Side-chain swaps in a minibinder against a Helicobacter relaxase-domain protein

A lone tyrosine marks this site, sitting on a helix beside strands that carry leucines and histidines. The target is a relaxase/mobilization nuclease domain-containing protein from Helicobacter, possibly just one domain of it.

Target sequence: LNYKFSKANKSQAVVVKLLSNLGKKGVKNAISYCIRNSENSFAINENGELVTTKEILQEWGKNFSDNENSKEAWHLCFSIKERATQQNLEKLQASVSEVMQQNFFGYKYAMILHTHQNNPHIHIIVNKRNFLTNKKIHFKNKGDIKEFFSDIRDDFAYSLR

Starting binder, 75 residues: MIKKITEAEADALRARLAAAVREFRREAGEDADPISDDFIAWLKKNRPDLYREARESGFSLGDIDPVWVAVIHGE

Predicted structure:
Amino acid sequence: LNYKFSKANKSQAVVVKLLSNLGKKGVKNAISYCIRNSENSFAINENGELVTTKEILQEWGKNFSDNENSKEAWHLCFSIKERATQQNLEKLQASVSEVMQQNFFGYKYAMILHTHQNNPHIHIIVNKRNFLTNKKIHFKNKGDIKEFFSDIRDDFAYSLR
Amino acid sequence: MIKKITEAEADALRARLAAAVREFRREAGEDADPISDDFIAWLKKNRPDLYREARESGFSLGDIDPVWVAVIHGE
Repeated sequence: LNYKFSKANKSQAVVVKLLSNLGKKGVKNAISYCIRNSENSFAINENGELVTTKEILQEWGKNFSDNENSKEAWHLCFSIKERATQQNLEKLQASVSEVMQQNFFGYKYAMILHTHQNNPHIHIIVNKRNFLTNKKIHFKNKGDIKEFFSDIRDDFAYSLR
Repeated sequence: MIKKITEAEADALRARLAAAVREFRREAGEDADPISDDFIAWLKKNRPDLYREARESGFSLGDIDPVWVAVIHGE
């Protein structure tokens, strides 16, 4: 599903995108890529802990299928159209964390901040399996996914205020 | 069946895949918001020789995904 989150005809310039639907090897590669290209050598997990690619894969991989067509994670990106000042970075991190806690309760995820581009953004690799229900994220159609991310974008814009 | 390739050949293949990603994005247009699965489907249909070469060189879908991400983030 492709989803470019845009404002509902209004000014706050936020981006929420679904970039990839990842199989087991894709998860390893995506997390490694994001960490390698960040200023820090770690991701931040759903509990606020600093974690490495190896630690994430050791925890998540127990439940991953070896079938490359089995999609195990989403790769998301959150961004704001602001300079990468310390204040803006702190606000971005806090808002993304809040949105993830609200919308992905019971999911495990890894967040990686990127600051080297024009606009700061956070990459998030989300394990699609909810650890409370043991069910994977599933949507019947693209419209439902689009609406889901529209709601997330609205939450993100609200949280940034 | 899997062809052994050098690191330089792998880098060249990744560069060719990156060019295909850029081509796909141009065809998709400004308002499209595709994900890597859309690119993979497009590649299979529209650049089957490149897709086949990548798979025969040992690239799984998980090896193609990072090329997609790198291009959409300007890398």

All structures and outcomes here come from computation, not experiment. Every swap is made in the binder, starting from the baseline, meaning the best design so far.

Problem 1. What comes of swapping valine 69 to isoleucine, in helix 4? Solution: The design outperforms the start in silico. Ile69 keeps valine's contacts with target Tyr33 and His75 and also reaches Leu19. Fuller nonpolar packing probably outweighs the loss of binder Asp37's salt bridge to target Lys71. This becomes the baseline.

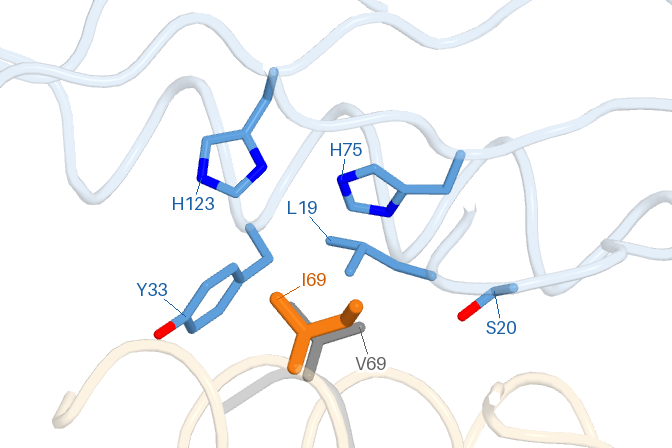
Valine 69 to isoleucine near target Leu19, Tyr33 and His75, with the old side chain gray, the new orange and target residues blue. Throughout, dashed lines are the polar contacts of just the one model drawn; a bond that most other predictions lack is treated as absent in the text.

Problem 2. How does helix 4 take aspartate 65 to glutamate, proline 66 to leucine and histidine 73 to aspartate? Solution: Together they outperform the baseline in silico. The longer Glu65 trades a hydrogen bond with target Ser20 for a salt bridge to Lys71, and Leu66 adds packing against target Tyr33. Position 73 exchanges contacts with target Leu19, Cys77 and Gln117 for hydrogen bonds to Tyr33, His121 and His123, good partners for a carboxylate. All three swaps carry forward, their contributions unresolved.

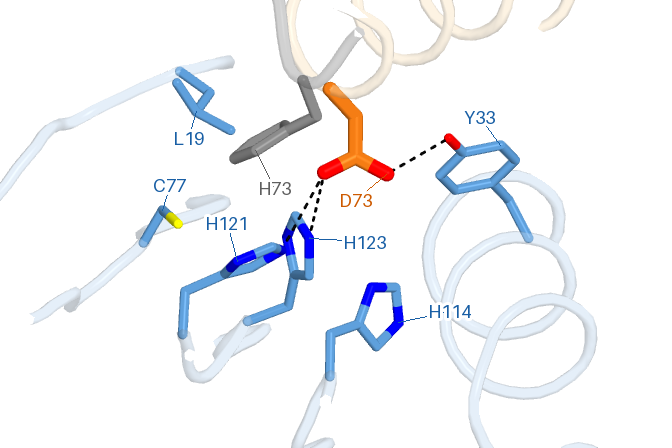
Histidine 73 to aspartate, with target Tyr33, His121 and His123.

Problem 3. What about serine 60 to asparagine, aspartate 63 to histidine and aspartate 73 back to histidine? Solution: In silico, the design underperforms by far. Asn60 rests against target Lys25, but His63 forfeits the salt bridge to that lysine and the hydrogen bond to target Asn29. His73 replaces aspartate's hydrogen bonds with packing. These polar losses are the likely cost.

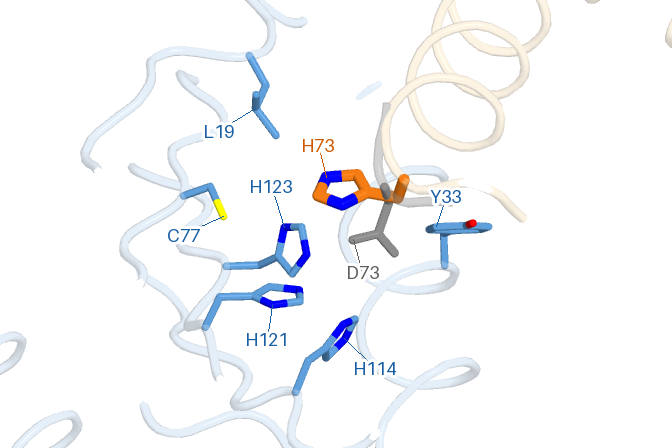
Aspartate 73 to histidine, with target Leu19, Tyr33 and His123.

Problem 4. How does serine 36 to leucine fare, in helix 2? Solution: It greatly underperforms in silico. The backbone hydrogen bond to target Leu19 survives, but leucine has no hydroxyl and loses the bond to target Ser20. The position seems to suit a small polar side chain.

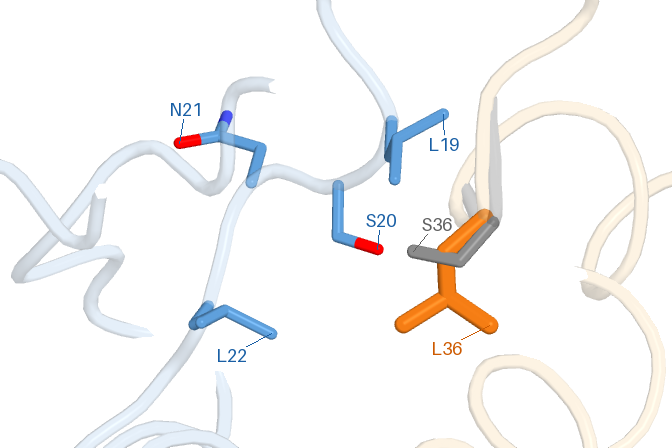
Serine 36 to leucine, with target Leu19, Ser20 and Leu22.

Problem 5. What if serine 36 to leucine accompanies leucine 66 to threonine? Solution: The pair underperforms heavily in silico. The binder cannot be placed reliably, so its contacts are unknown. Leu36 is already costly alone, which leaves the effect of Thr66 open.

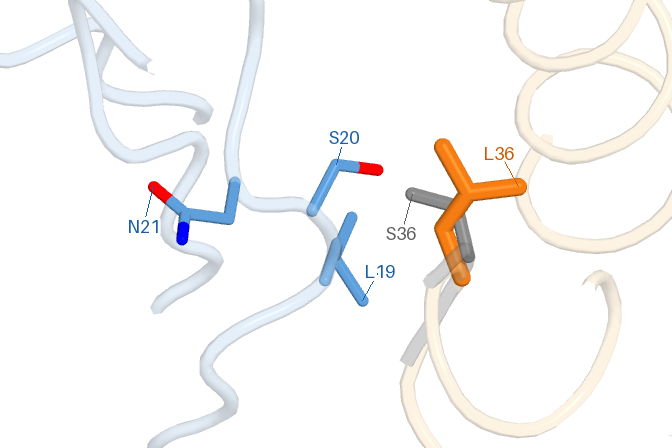
Serine 36 to leucine, with target Leu19, Ser20 and Asn21.

Problem 6. What follows from aspartate 37 to leucine, leucine 61 to lysine and isoleucine 69 to histidine? Solution: This design far underperforms the baseline in silico, and no dependable arrangement emerges. In the baseline, Leu61 lies against target Glu68, and Ile69 against target Tyr33 and His75. Polar replacements may spoil that packing.

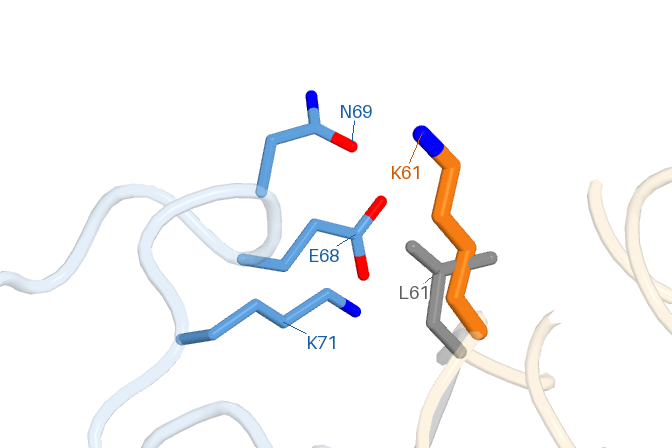
Leucine 61 to lysine, overlaid on the earlier pose, near target Glu68 and Lys71.

Problem 7. How do isoleucine 35 to methionine, serine 60 to alanine and leucine 66 to arginine combine? Solution: They underperform by a wide margin in silico, and the binder sits differently. Loop residue Met35 keeps target Leu19 but leaves Leu18 for Tyr33 and His123, while Arg66 loses leucine's packing against target Asn29 and Tyr33. The original nonpolar side chains may help set the orientation.

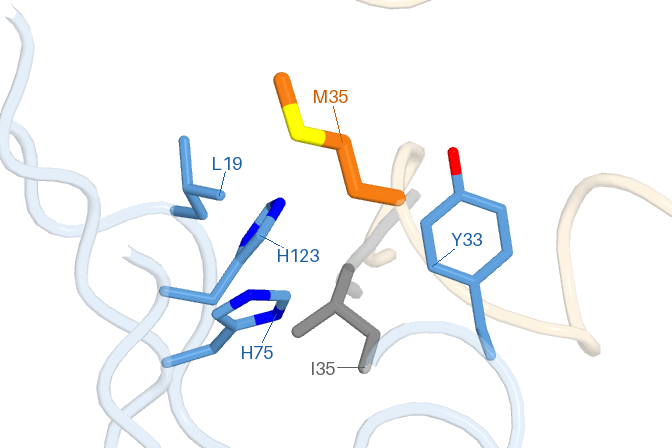
Isoleucine 35 to methionine near target Leu19, Tyr33 and His123, with the old binder overlaid on the new pose.

Problem 8. And isoleucine 35 to methionine with aspartate 38 to glycine and glutamate 65 to phenylalanine? Solution: In silico, this underperforms severely, with the binder's placement uncertain. The swaps remove the acids that pair with target Lys142 and Lys71, and glycine may loosen helix 2, but no single cause can be isolated.

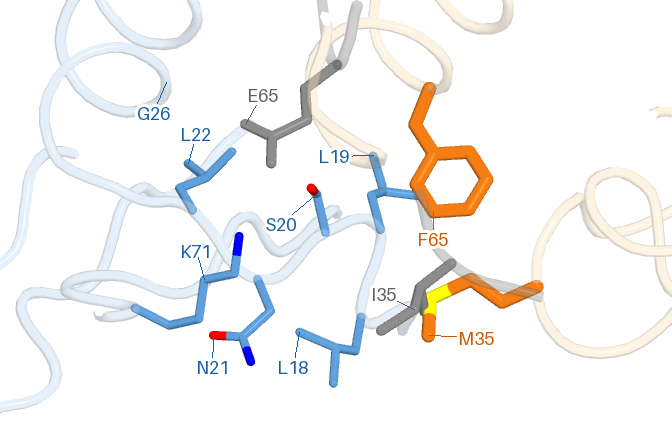
Isoleucine 35 to methionine and glutamate 65 to phenylalanine, with target Leu18, Leu19, Leu22 and Lys71.

Problem 9. What do serine 36 to threonine, aspartate 37 to threonine and tryptophan 68 to leucine yield? Solution: The design underperforms sharply in silico. Thr36 preserves serine's contacts, whereas leucine's side chain cannot replace tryptophan's hydrogen bond to the backbone of target Leu19. Binder Ile35 also loses target Leu18. The missing tryptophan is a plausible but unproven cause.

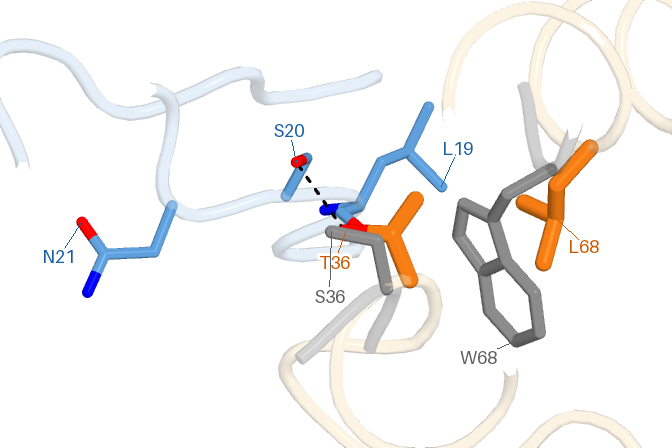
Serine 36 to threonine and tryptophan 68 to leucine, with target Leu19 and Ser20.

Problem 10. Where do serine 60 to asparagine and tryptophan 68 to lysine lead? Solution: They underperform in silico. Lys68 still donates a hydrogen bond to the backbone of target Leu19, but the binder shifts, losing Ile35's packing there and bonds to target Lys142 and Glu68. Tryptophan's rigid ring may matter alongside its donor.

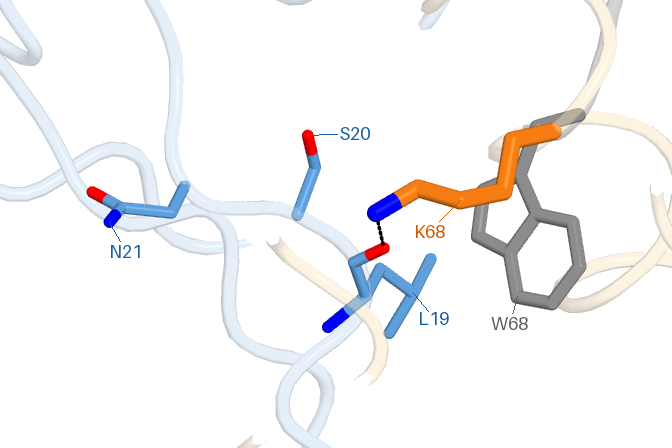
Tryptophan 68 to lysine, with target Leu19 and Ser20.

Problem 11. What happens with arginine 25 to phenylalanine and alanine 70 to isoleucine? Solution: The design outperforms the baseline in silico and replaces it. Where alanine only grazes target Tyr33, the larger Ile70 packs against it. Binder Phe25, in helix 1, makes no lasting target contact, so Ile70 is the likelier contributor, though neither is tried alone.

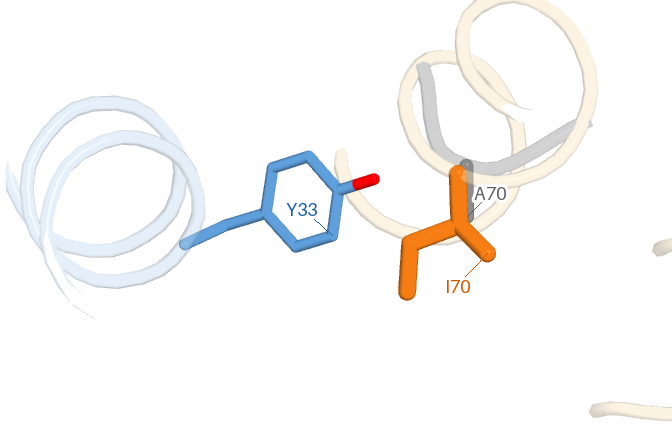
Alanine 70 to isoleucine, beside target Tyr33.

Problem 12. How about leucine 61 to aspartate, glutamate 65 to glutamine and isoleucine 70 to proline? Solution: The trio underperforms in silico. Asp61 brings a like charge near target Glu68, and neutral Gln65 trades the salt bridge to target Lys71 for a hydrogen bond to Asn21's backbone. Pro70 still touches target Tyr33 but may distort helix 4, and binder Asp73 loses its hold on that tyrosine.

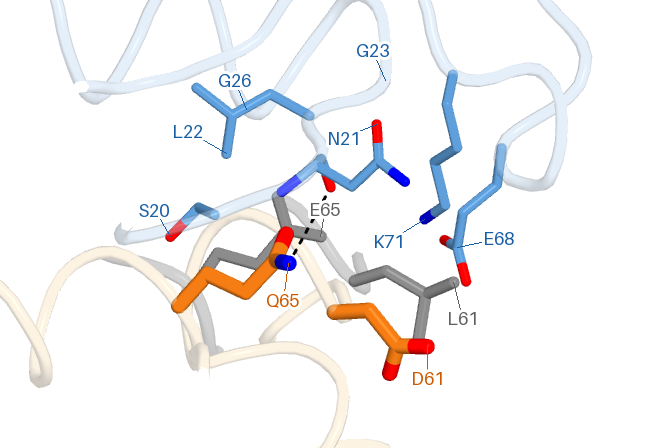
Glutamate 65 to glutamine and leucine 61 to aspartate, with target Asn21, Glu68 and Lys71.

Problem 13. What results from isoleucine 35 to arginine and arginine 55 to lysine? Solution: The design underperforms greatly in silico and yields no trustworthy complex. Arg35 would put a charge against target Leu18 and Leu19. That seems more disruptive than Lys55 in helix 3, which keeps the charge needed to pair with target Glu68.

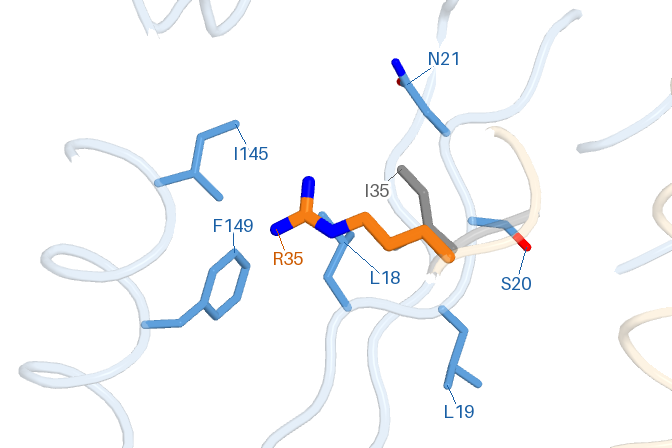
Isoleucine 35 to arginine, overlaid on the earlier pose, near target Leu18 and Leu19.

Problem 14. How do the loops take isoleucine 2 to alanine, alanine 32 to aspartate and aspartate 33 to isoleucine? Solution: In silico, the design underperforms. Position 2 has no stable target contact either way. Asp32 loses a backbone hydrogen bond to target Asn2, and Ile33 gives up salt bridges to target Lys4 and Lys17, which probably explains the decline.

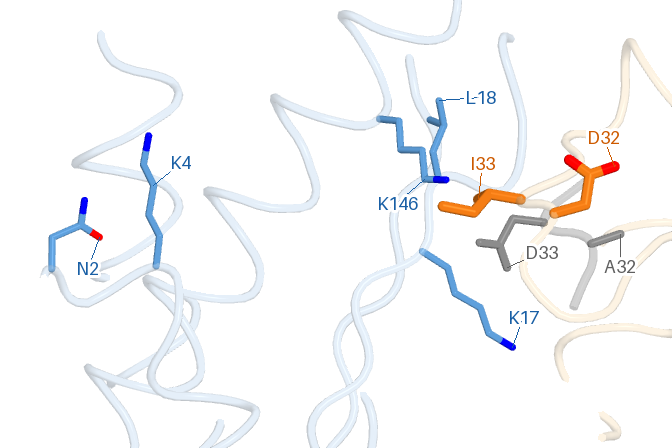
Aspartate 33 to isoleucine and alanine 32 to aspartate, with target Asn2, Lys4 and Lys17.

Problem 15. What does glutamate 65 to tryptophan do alone? Solution: It underperforms by far in silico, leaving the binder's position unresolved. Tryptophan cannot form the salt bridge to target Lys71 and may be too bulky beside target Leu22, a reading consistent with the earlier Phe65 design.

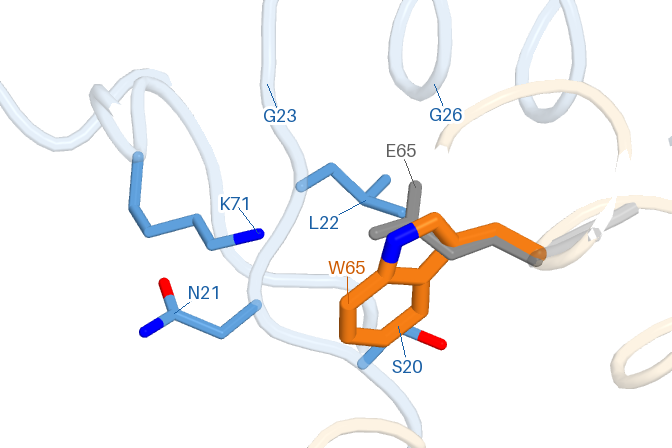
Glutamate 65 to tryptophan, overlaid on the earlier pose, near target Leu22 and Lys71.

Problem 16. How does aspartate 38 to glutamate compare? Solution: It roughly matches the baseline in silico and is not kept. The longer acid forms a salt bridge with target Lys142, which Asp38 only brushes in this baseline. The contacts do not explain why no gain follows.

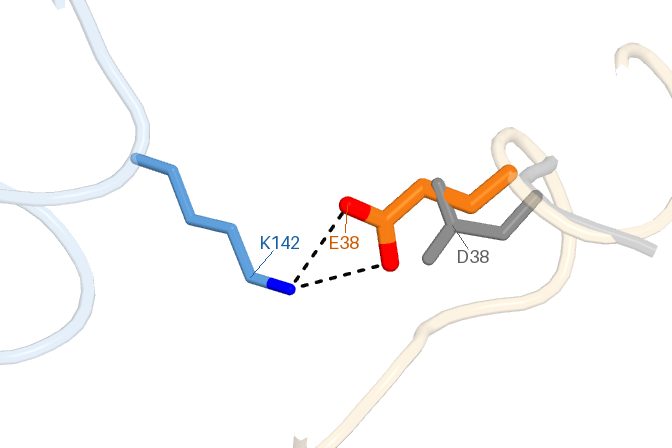
Aspartate 38 to glutamate, beside target Lys142.

The best design is that of Problem 11, which far outperforms the start in silico and has a confidently predicted interface. It carries Phe25, Glu65, Leu66, Ile69, Ile70 and Asp73.

Final sequence: MIKKITEAEADALRARLAAAVREFFREAGEDADPISDDFIAWLKKNRPDLYREARESGFSLGDIELVWIIVIDGE

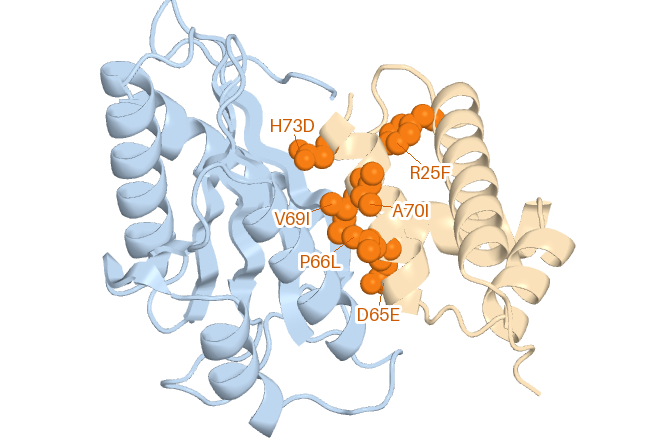
The final complex, with the target pale blue, the binder pale orange and side chains that differ from the start as orange spheres.

The predictions favor a binder whose helix 4 surrounds target Tyr33 with aliphatic side chains at 66, 69 and 70, while Asp73 hydrogen-bonds to that tyrosine and to target His121 and His123. Along the target strand from Leu18 to Ser20, they favor the binder's nonpolar Ile35, small polar Ser36 and hydrogen-bonding Trp68. Binder acids at 33, 63 and 65 suit the target's lysines, and binder Arg55 and Leu61 suit target Glu68.

The clearest things to avoid are leucine at 36 and tryptophan at 65. Combined swaps also argue, less directly, against charge at 35 or 61, proline at 70, replacing Trp68, and removing the acids at 33, 63 or 73.